# Mutating an antibody Fv against a Pseudomonadota DNA repair protein

The target is a DNA repair protein from Pseudomonadota, possibly a single domain of it: MNTMTVDDFHATIEFDPELDMFRGEILGLNGGADFYGKNPKELRTELKRSLQTFLDVCKEKGIEPRRHIA

The starting Fv, with VH and VL each numbered sequentially: VH: EVQLVESGGGLVQPGGSLRLSCAASGFTVSDYYMHWVRQAPGKGLEWVASIITSRDWTYYADSVKGRFTISADTSKNTAYLQMNSLRAEDTAVYYCARTDHKRYSRGMDYWGQGTLVTVSS VL: DIQMTQSPSSLSASVGDRVTITCRASQSIFIKLAWYQQKPGKAPKLLIYSASKLASGVPSRFSGSRSGTDFTLTISSLQPEDFATYYCQQDYNALSITFGQGTKVEIK

Folding the sequences together gives this model.
Amino acid sequence: MNTMTVDDFHATIEFDPELDMFRGEILGLNGGADFYGKNPKELRTELKRSLQTFLDVCKEKGIEPRRHIA
Amino acid sequence: EVQLVESGGGLVQPGGSLRLSCAASGFTVSDYYMHWVRQAPGKGLEWVASIITSRDWTYYADSVKGRFTISADTSKNTAYLQMNSLRAEDTAVYYCARTDHKRYSRGMDYWGQGTLVTVSS
Amino acid sequence: DIQMTQSPSSLSASVGDRVTITCRASQSIFIKLAWYQQKPGKAPKLLIYSASKLASGVPSRFSGSRSGTDFTLTISSLQPEDFATYYCQQDYNALSITFGQGTKVEIK
């Protein structure tokens, strides 16, 4: 399984051979937020950090964080 | 060969408007972040705005939000910066640049030569 | 916004010197940092992306490293064509981009 979920946000996980790390990309955002880790514990930690930074910037700039796809 | 060519700069009075163009070749603008980055005389680089044209998402520096509008015309493979309510502090060379956004940012790998905007009475 | 504090503002060096420029982020940006070189009257040129990856066509004397929120650009043996201004840049997310204030490298 190549997905991960934290606080109702889903991320895809794939190995990045160029960086020799796993890369996550948080889905459904009105923008981009990715994260990197070498194992599941790091990935979950980095997902939370990346998501929080994205949400903080959205709040600061008045941007709706979730993509509205009709 | 990837190229970015800016045009539309010039002398304008405070409160005026200008529209900058960034004509792209060697790639499709819809697949990239397109950026405007400016540099005031003798100063450093300042990010102005970005667009990802395939999704029509736009982002602005606080200093220009509400006055500048970034856009793109994919049929002309060109990005634009509409600058309204210009101020003296907007005087700068304006560069356009691109970033590959498919997996992760690979920096602004290609830049245009820049176009000068002078806002003066 | 994430602030990027670059040091030094300028330095003088001789051909063959090892040159080190640092950039500090005000919060974690992981490896989302790029380095650019700019010569007078020219557009910036990408040197390093993802903190340490050498851009295409850039000489191997350039390298980048990261320690937490501290980032370093190193020129192992300064060449005449390396006298320029260098900028770091973060793009931790797509919403806001910040450059350091620049470091001018001058010939001694």
């Amino acid at each position: 399984m190549n997905t991960m979920t934290v606080d109702d946000f889903h991320a895809t996980i794939e190995f990045d051979p160029e960086l020799d790390m796993f890369r996550g990309e948080i889905l459904g955002l009105n923008g981009g937020a990715d994260f990197y880790g070498k194992n599941p514990k790091e990935l979950r930690t980095e997902l939370k950090r990346s998501l929080q930074t994205f949400l903080d910037v959205c709040k600061e700039k008045g941007i709706e964080p979730r993509r509205h796809i009709a | 060969e990837v190229q970015l060519v800016e045009s539309g700069g010039g002398l304008v009075q405070p409160g005026g408007s200008l529209r900058l163009s960034c004509a792209a070749s060697g790639f499709t603008v819809s697949d990239y972040y397109m950026h405007w980055v400016r540099q005031a005389p003798g100063k450093g680089l300042e990010w102005v705005a970005s667009i990802i044209t395939s999704r029509d998402w736009t982002y602005y520096a606080d200093s220009v939000k509400g006055r500048f509008t970034i856009s793109a015309d994919t049929s002309k493979n060109t990005a634009y910066l509409q600058m309204n309510s210009l101020r003296a502090e907007d005087t700068a060379v304006y560069y356009c640049a691109r970033t590959d956004h498919k997996r992760y940012s690979r920096g602004m790998d290609y830049w245009g030569q820049g176009t000068l905007v002078t806002v003066s009475s | 916004d994430i602030q990027m504090t670059q040091s030094p503002s300028s330095l003088s060096a001789s051909v063959g010197d090892r040159v080190t420029i640092t950039c500090r982020a005000s919060q974690s940006i992981f490896i989302k940092l790029a380095w650019y070189q700019q010569k007078p009257g020219k557009a910036p040129k990408l040197l390093i992306y993802s903190a340490s990856k050498l851009a295409s066509g850039v000489p191997s004397r350039f390298s980048g490293s990261r320690s937490g929120t501290d980032f370093t650009l190193t020129i192992s043996s300064l060449q005449p064509e390396d006298f320029a201004t260098y900028y770091c840049q973060q793009d931790y997310n797509a919403l806001s981009i910040t450059f350091g204030q620049g470091t001018k490298v001058e010939i001694k």

Every structure and binding effect described here is computed, not measured.

## 1. What do VH K102E, Y104F and R106F do with VL I31L?

Together they are predicted to weaken binding. In the starting design, our reference, VH Tyr104 hydrogen-bonds to target Glu18 and VH Arg106 forms a salt bridge with it. Phenylalanine's side chain can do neither, a plausible cost, though the variant's placement is too uncertain to confirm it.

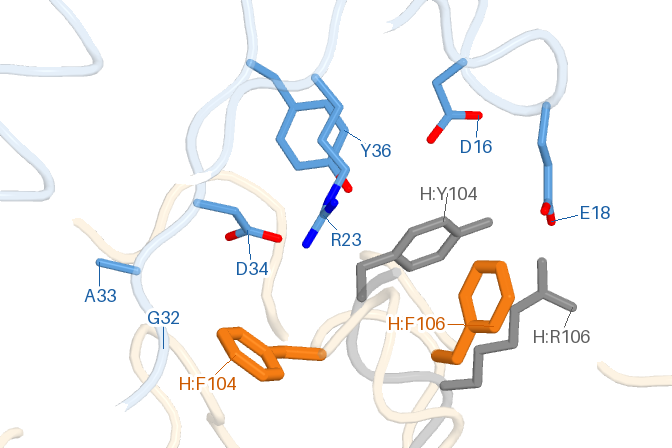
VH Y104F and R106F near target Glu18 and Asp34, with old side chains gray, new ones orange and target residues blue. Only one of the repeated predictions is pictured each time, with dashes for its possible hydrogen bonds; the text counts only contacts that most of the models share.

## 2. What about VH Y104R and R106F with VL F30L and Y92K?

Affinity is expected to fall sharply. The salt-bridging arginine goes again, as do the VL rings resting against target Met21 and Tyr36 (Phe30) and Thr53 (Tyr92). No dependable model emerges to apportion the blame.

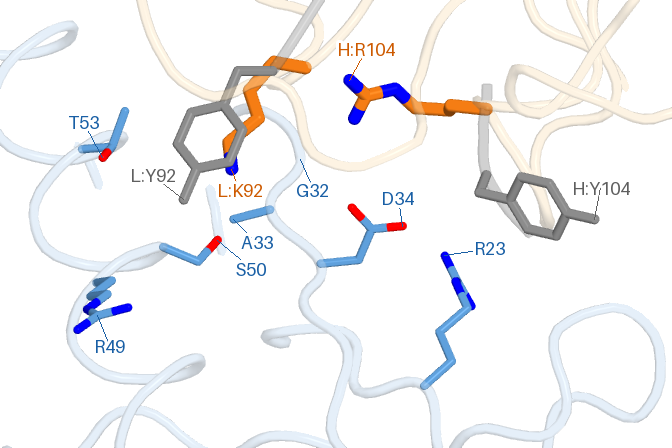
VH Y104R and VL Y92K with target Gly32, Asp34 and Thr53.

## 3. How do VH W57L, Y59Q and R106N fare with VL K32D?

They are predicted to be harmful. In the reference, VH Trp57 covers target Asn30, Gly31 and Arg67, VH Tyr59 meets target Ile63, and VL Lys32 pairs with target Asp34. Shrinking the rings and reversing that charge could both hurt, but the new contacts are unresolved.

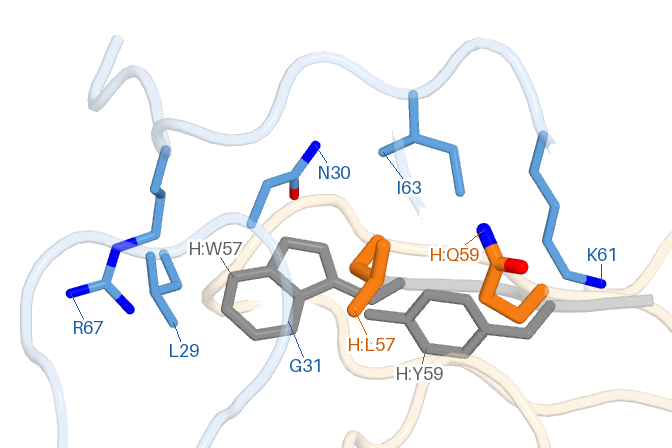
VH W57L and Y59Q around target Asn30, Gly31 and Ile63.

## 4. What happens with VH Y104R and VL I31M, K32S and Y92S?

The set is predicted to be harmless. VH Arg104 settles against target Gly32, while the new VL side chains largely lose touch with target Leu19, Asp34 and Thr53. Possibly in compensation, VH Arg103 pairs with target Glu18 and VL Asn93 makes a backbone hydrogen bond with target Gly32. The reference stays.

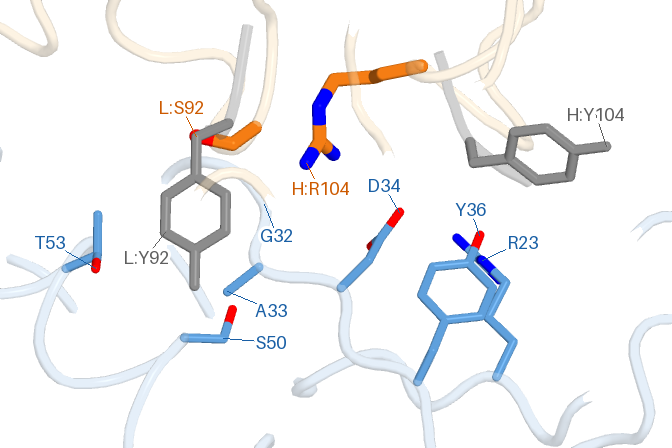
VH Y104R and VL Y92S near target Gly32, Asp34 and Thr53.

## 5. What follows from VL S28M, F30V, Y49P and K53N?

The prediction is weaker binding, with no reliable placement. Valine offers target Met21 and Tyr36 less surface than VL Phe30 does. The mutations also replace VL Tyr49 and Lys53, which hydrogen-bond to target Glu18, so several losses may add up.

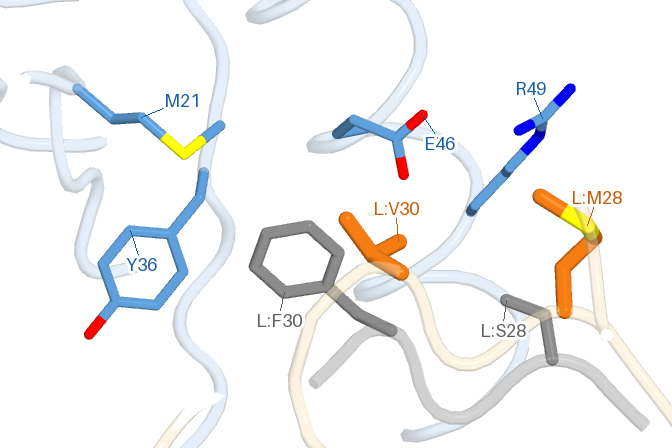
VL F30V and S28M with target Met21, Tyr36 and Arg49.

## 6. What does VH R55D do?

Predicted affinity hardly moves. CDR-H2 Arg55 lies near target Arg67, a like charge, but the aspartate only grazes that residue and forms no salt bridge. Reversing a charge is not enough here, and the mutation is dropped.

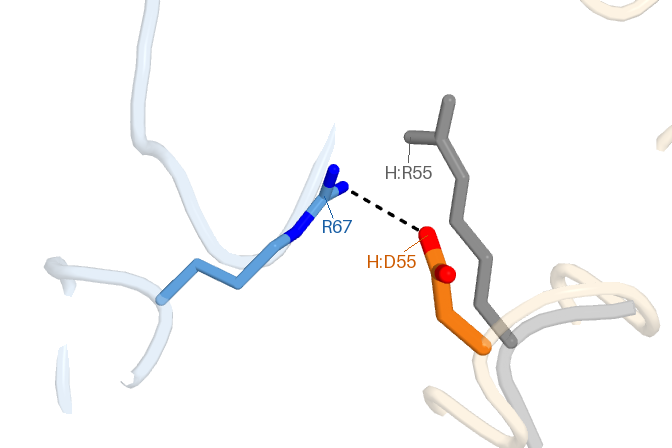
VH R55D beside target Arg67.

## 7. And VL Y92K alone?

It is expected to reduce affinity. This CDR-L3 tyrosine lies against Thr53 on a target helix, and the lysine variant cannot be placed with confidence. Since serine is tolerated within step 4, the trouble may be positive charge near target Arg49 more than the missing ring.

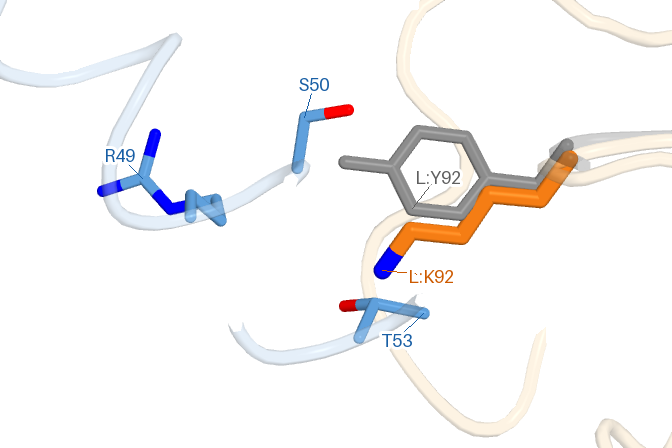
VL Y92K laid onto the earlier design's pose, with target Arg49, Ser50 and Thr53.

## 8. What do VL F30W, K32W, Y92L and S96H bring?

They are predicted to weaken binding. VL Lys32 gives up its salt bridge to target Asp34, and two tryptophans might crowd CDR-L1 near target Met21 and Tyr36. Without a trustworthy structure, that remains a guess.

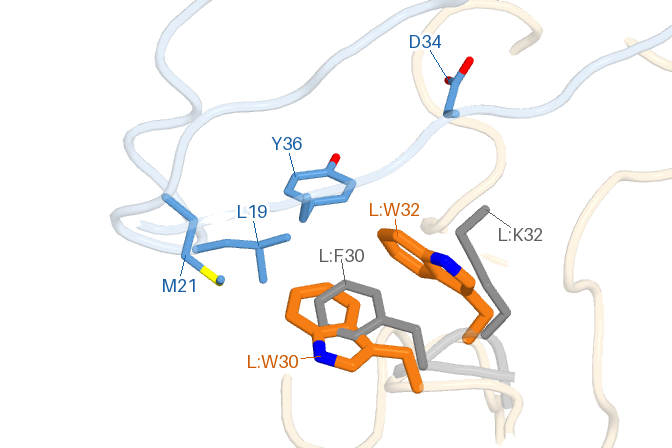
VL F30W and K32W by target Met21, Asp34 and Tyr36.

## 9. How do VL Y49F and A94G fare?

The pair is predicted to be neutral and is not kept. Framework residue VL 49 trades its hydrogen bond to target Glu18 for packing, and VL 94 loses a faint touch on target Gly32. New links, VH Arg103 to target Glu18 and VL Gln27 to target Thr53, may balance this.

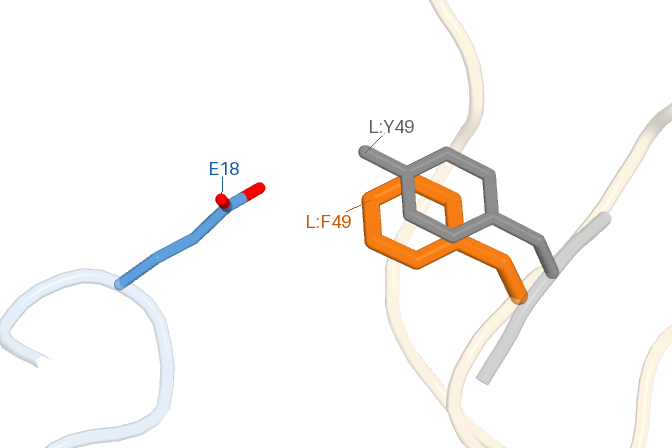
VL Y49F next to target Glu18.

## 10. What about VH W57Y with VL N93V?

These are predicted to strengthen binding, and both enter the reference. VL Asn93 only brushed the target, whereas valine nestles against its Thr53 and Phe54, a natural fit for a nonpolar side chain. VH Tyr57 still covers target Asn30 and Gly31 but leaves Arg67. VH Arg55 also pairs with target Glu25, and VL Gln27 hydrogen-bonds to target Thr53. Neither mutation can claim the gain alone.

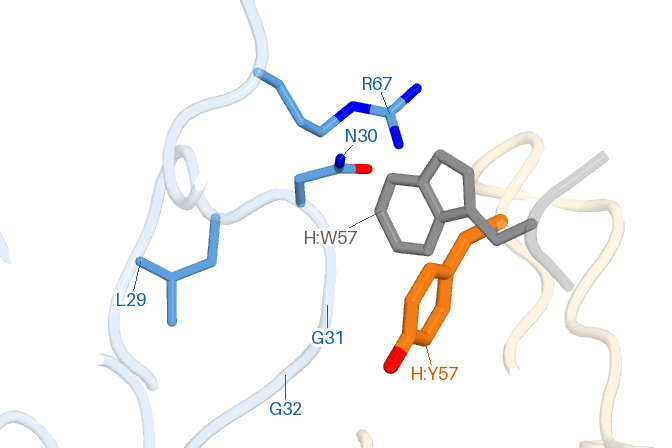
VH W57Y with target Asn30, Gly31 and Arg67.

## 11. What does VL D91I do?

It is expected to enhance affinity and joins the reference. Neither side chain holds a steady target contact. Elsewhere, VH Arg103 gains packing against target Arg23, though it and VH Arg55 now sit near like charges. The contacts do not explain the gain; perhaps isoleucine supports CDR-L3 better.

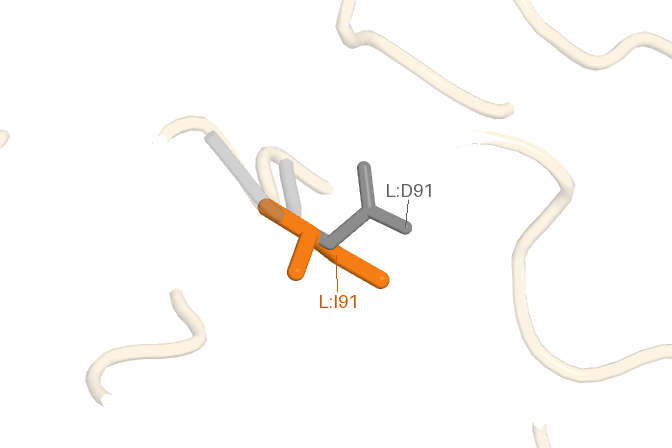
VL D91I, with no target residue close enough to draw.

## 12. What happens with VH R106K and VL S28K, F30W and S50T?

Predicted binding becomes much weaker. VH Lys106 preserves the salt bridge to target Glu18, and VL Thr50 meets target Leu19. However, VL Trp30 keeps only target Glu46, losing Met21 and Tyr36, while VL Lys28 presses a positive charge against target Arg49. Those CDR-L1 changes are the likeliest costs.

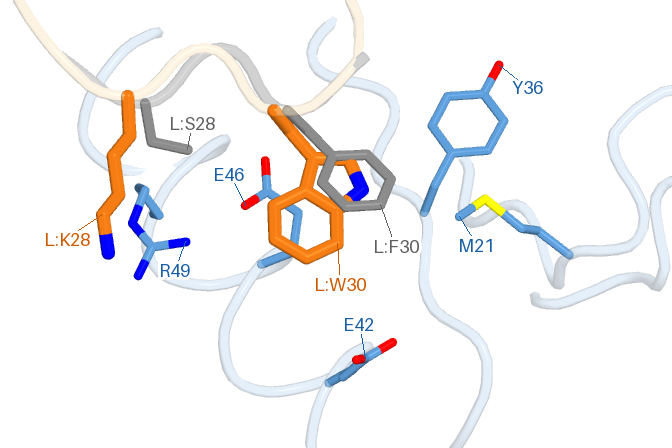
VL F30W and S28K with target Met21, Tyr36, Glu46 and Arg49.

## 13. And VH R106Q alone?

It is predicted to be harmful. Arginine's salt bridge from CDR-H3 to target Glu18 gives way to a glancing contact by neutral glutamine. As a lone mutation, it is the clearest suggestion that this charge matters.

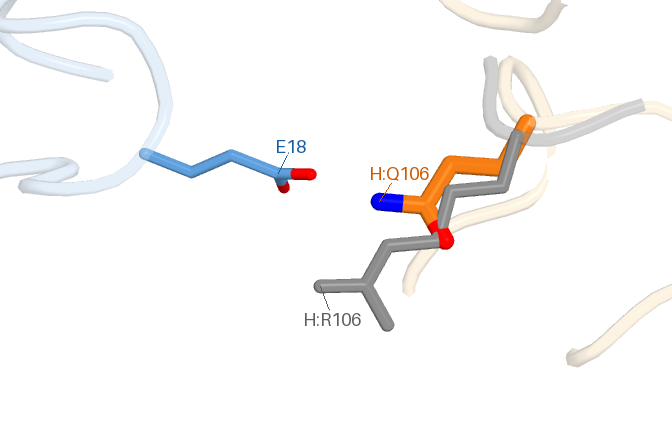
VH R106Q facing target Glu18.

## 14. What do VH R55M and VL I31L bring?

Affinity is expected to stay about level, so the reference stands. VH Met55 replaces a like-charge encounter with packing against target Arg67. That may be offset as VL Leu31 loosens from target Leu19 and VL Phe30 leaves target Glu46.

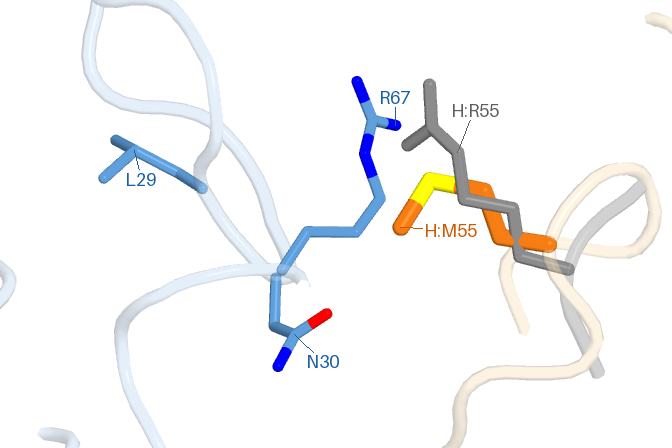
VH R55M near target Asn30 and Arg67.

## 15. How do VH R103G and Y104F fare with VL F30Y and V93L?

They are predicted to be harmless, but are not kept. VH Gly103 forfeits a salt bridge to target Asp16 but also sheds a like charge beside target Arg23. VH Phe104 still lies over target Gly32 and Asp34. VL Tyr30 preserves the ring's packing and adds a hydrogen bond to target Glu42, while VL Leu93 matches valine's contacts. Gains and losses seem to cancel.

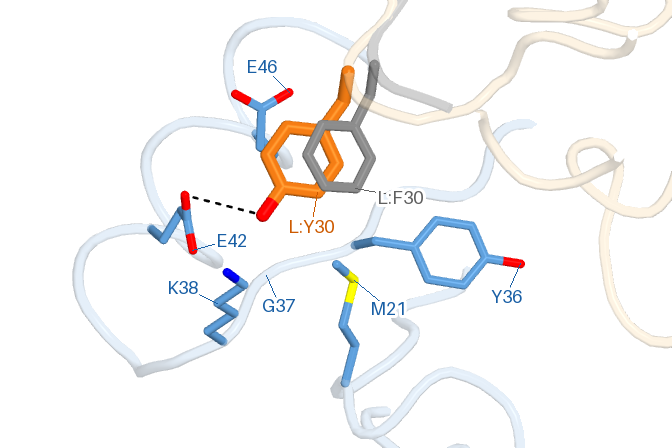
VL F30Y with target Met21, Tyr36, Glu42 and Glu46.

## 16. What about VH Y104Q with VL S28Y, I31M and S96K?

A large loss of affinity is predicted. VH Gln104 only skims target Gly32, Ala33 and Asp34, which tyrosine covered. VL Lys96 swaps packing against target Val57 for a like charge near target Lys61, and VL Met31 leaves target Leu19. These apparently outweigh new hydrogen bonds from VL Tyr28 to target Glu46 and Arg49.

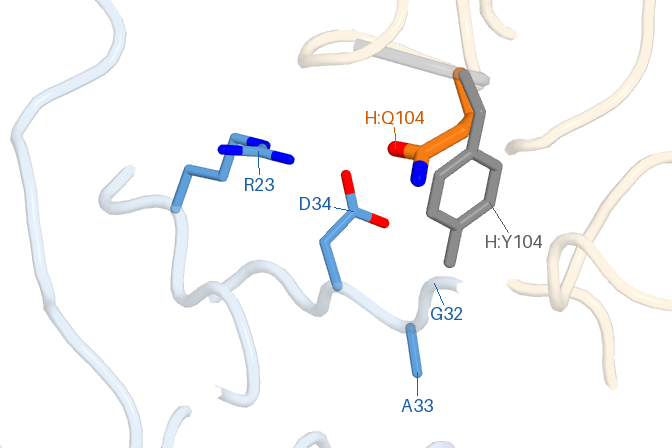
VH Y104Q with target Gly32, Ala33 and Asp34.

## 17. What follows from VH D56G, Y57W, T58I and T99I?

The combination is predicted to be helpful and becomes the reference. The restored VH Trp57 spans target Asn30 and Gly31, where tyrosine had come to cover only Asn30. VH Tyr59 gains a hydrogen bond to that asparagine's backbone and packs against target Ile63. The other mutated positions make no steady contact and may shape the loops, so the credit cannot be divided.

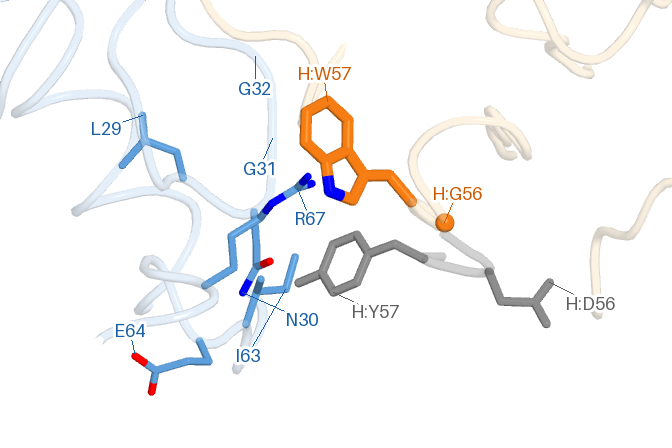
VH Y57W and D56G near target Asn30, Gly31 and Ile63.

## What does this target want from a binder?

The best design comes from step 17 and is predicted to bind far more strongly than the start. It carries VH D56G, T58I and T99I with VL D91I and N93V: VH: EVQLVESGGGLVQPGGSLRLSCAASGFTVSDYYMHWVRQAPGKGLEWVASIITSRGWIYYADSVKGRFTISADTSKNTAYLQMNSLRAEDTAVYYCARIDHKRYSRGMDYWGQGTLVTVSS VL: DIQMTQSPSSLSASVGDRVTITCRASQSIFIKLAWYQQKPGKAPKLLIYSASKLASGVPSRFSGSRSGTDFTLTISSLQPEDFATYYCQQIYVALSITFGQGTKVEIK

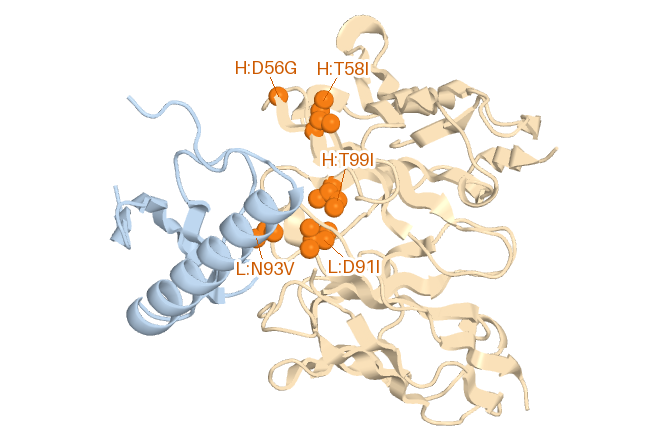
The final complex, target pale blue and binder pale orange, with side chains that differ from the start as orange spheres.

The predictions favor a positive charge at VH 106, where arginine pairs with target Asp16 and Glu18. They favor aromatic rings at VH 57 and 59, along target Asn30, Gly31 and Ile63, and phenylalanine or tyrosine at VL 30, against target Met21 and Tyr36. A ring also suits VH 104, over target Gly32 and Asp34, although arginine is tolerated in one combination.

In CDR-L3, the favored design sets Tyr92 against target Thr53 and aliphatic side chains at 93 and 95 against target Phe54. Isoleucine at VL 91 is predicted to help without any steady contact.

The clearest mutations to avoid are VH R106Q and VL Y92K. Lysine at VL 28 or 96, beside target Arg49 or Lys61, and tryptophan at VL 30 also look unfavorable, though they appear only alongside other mutations.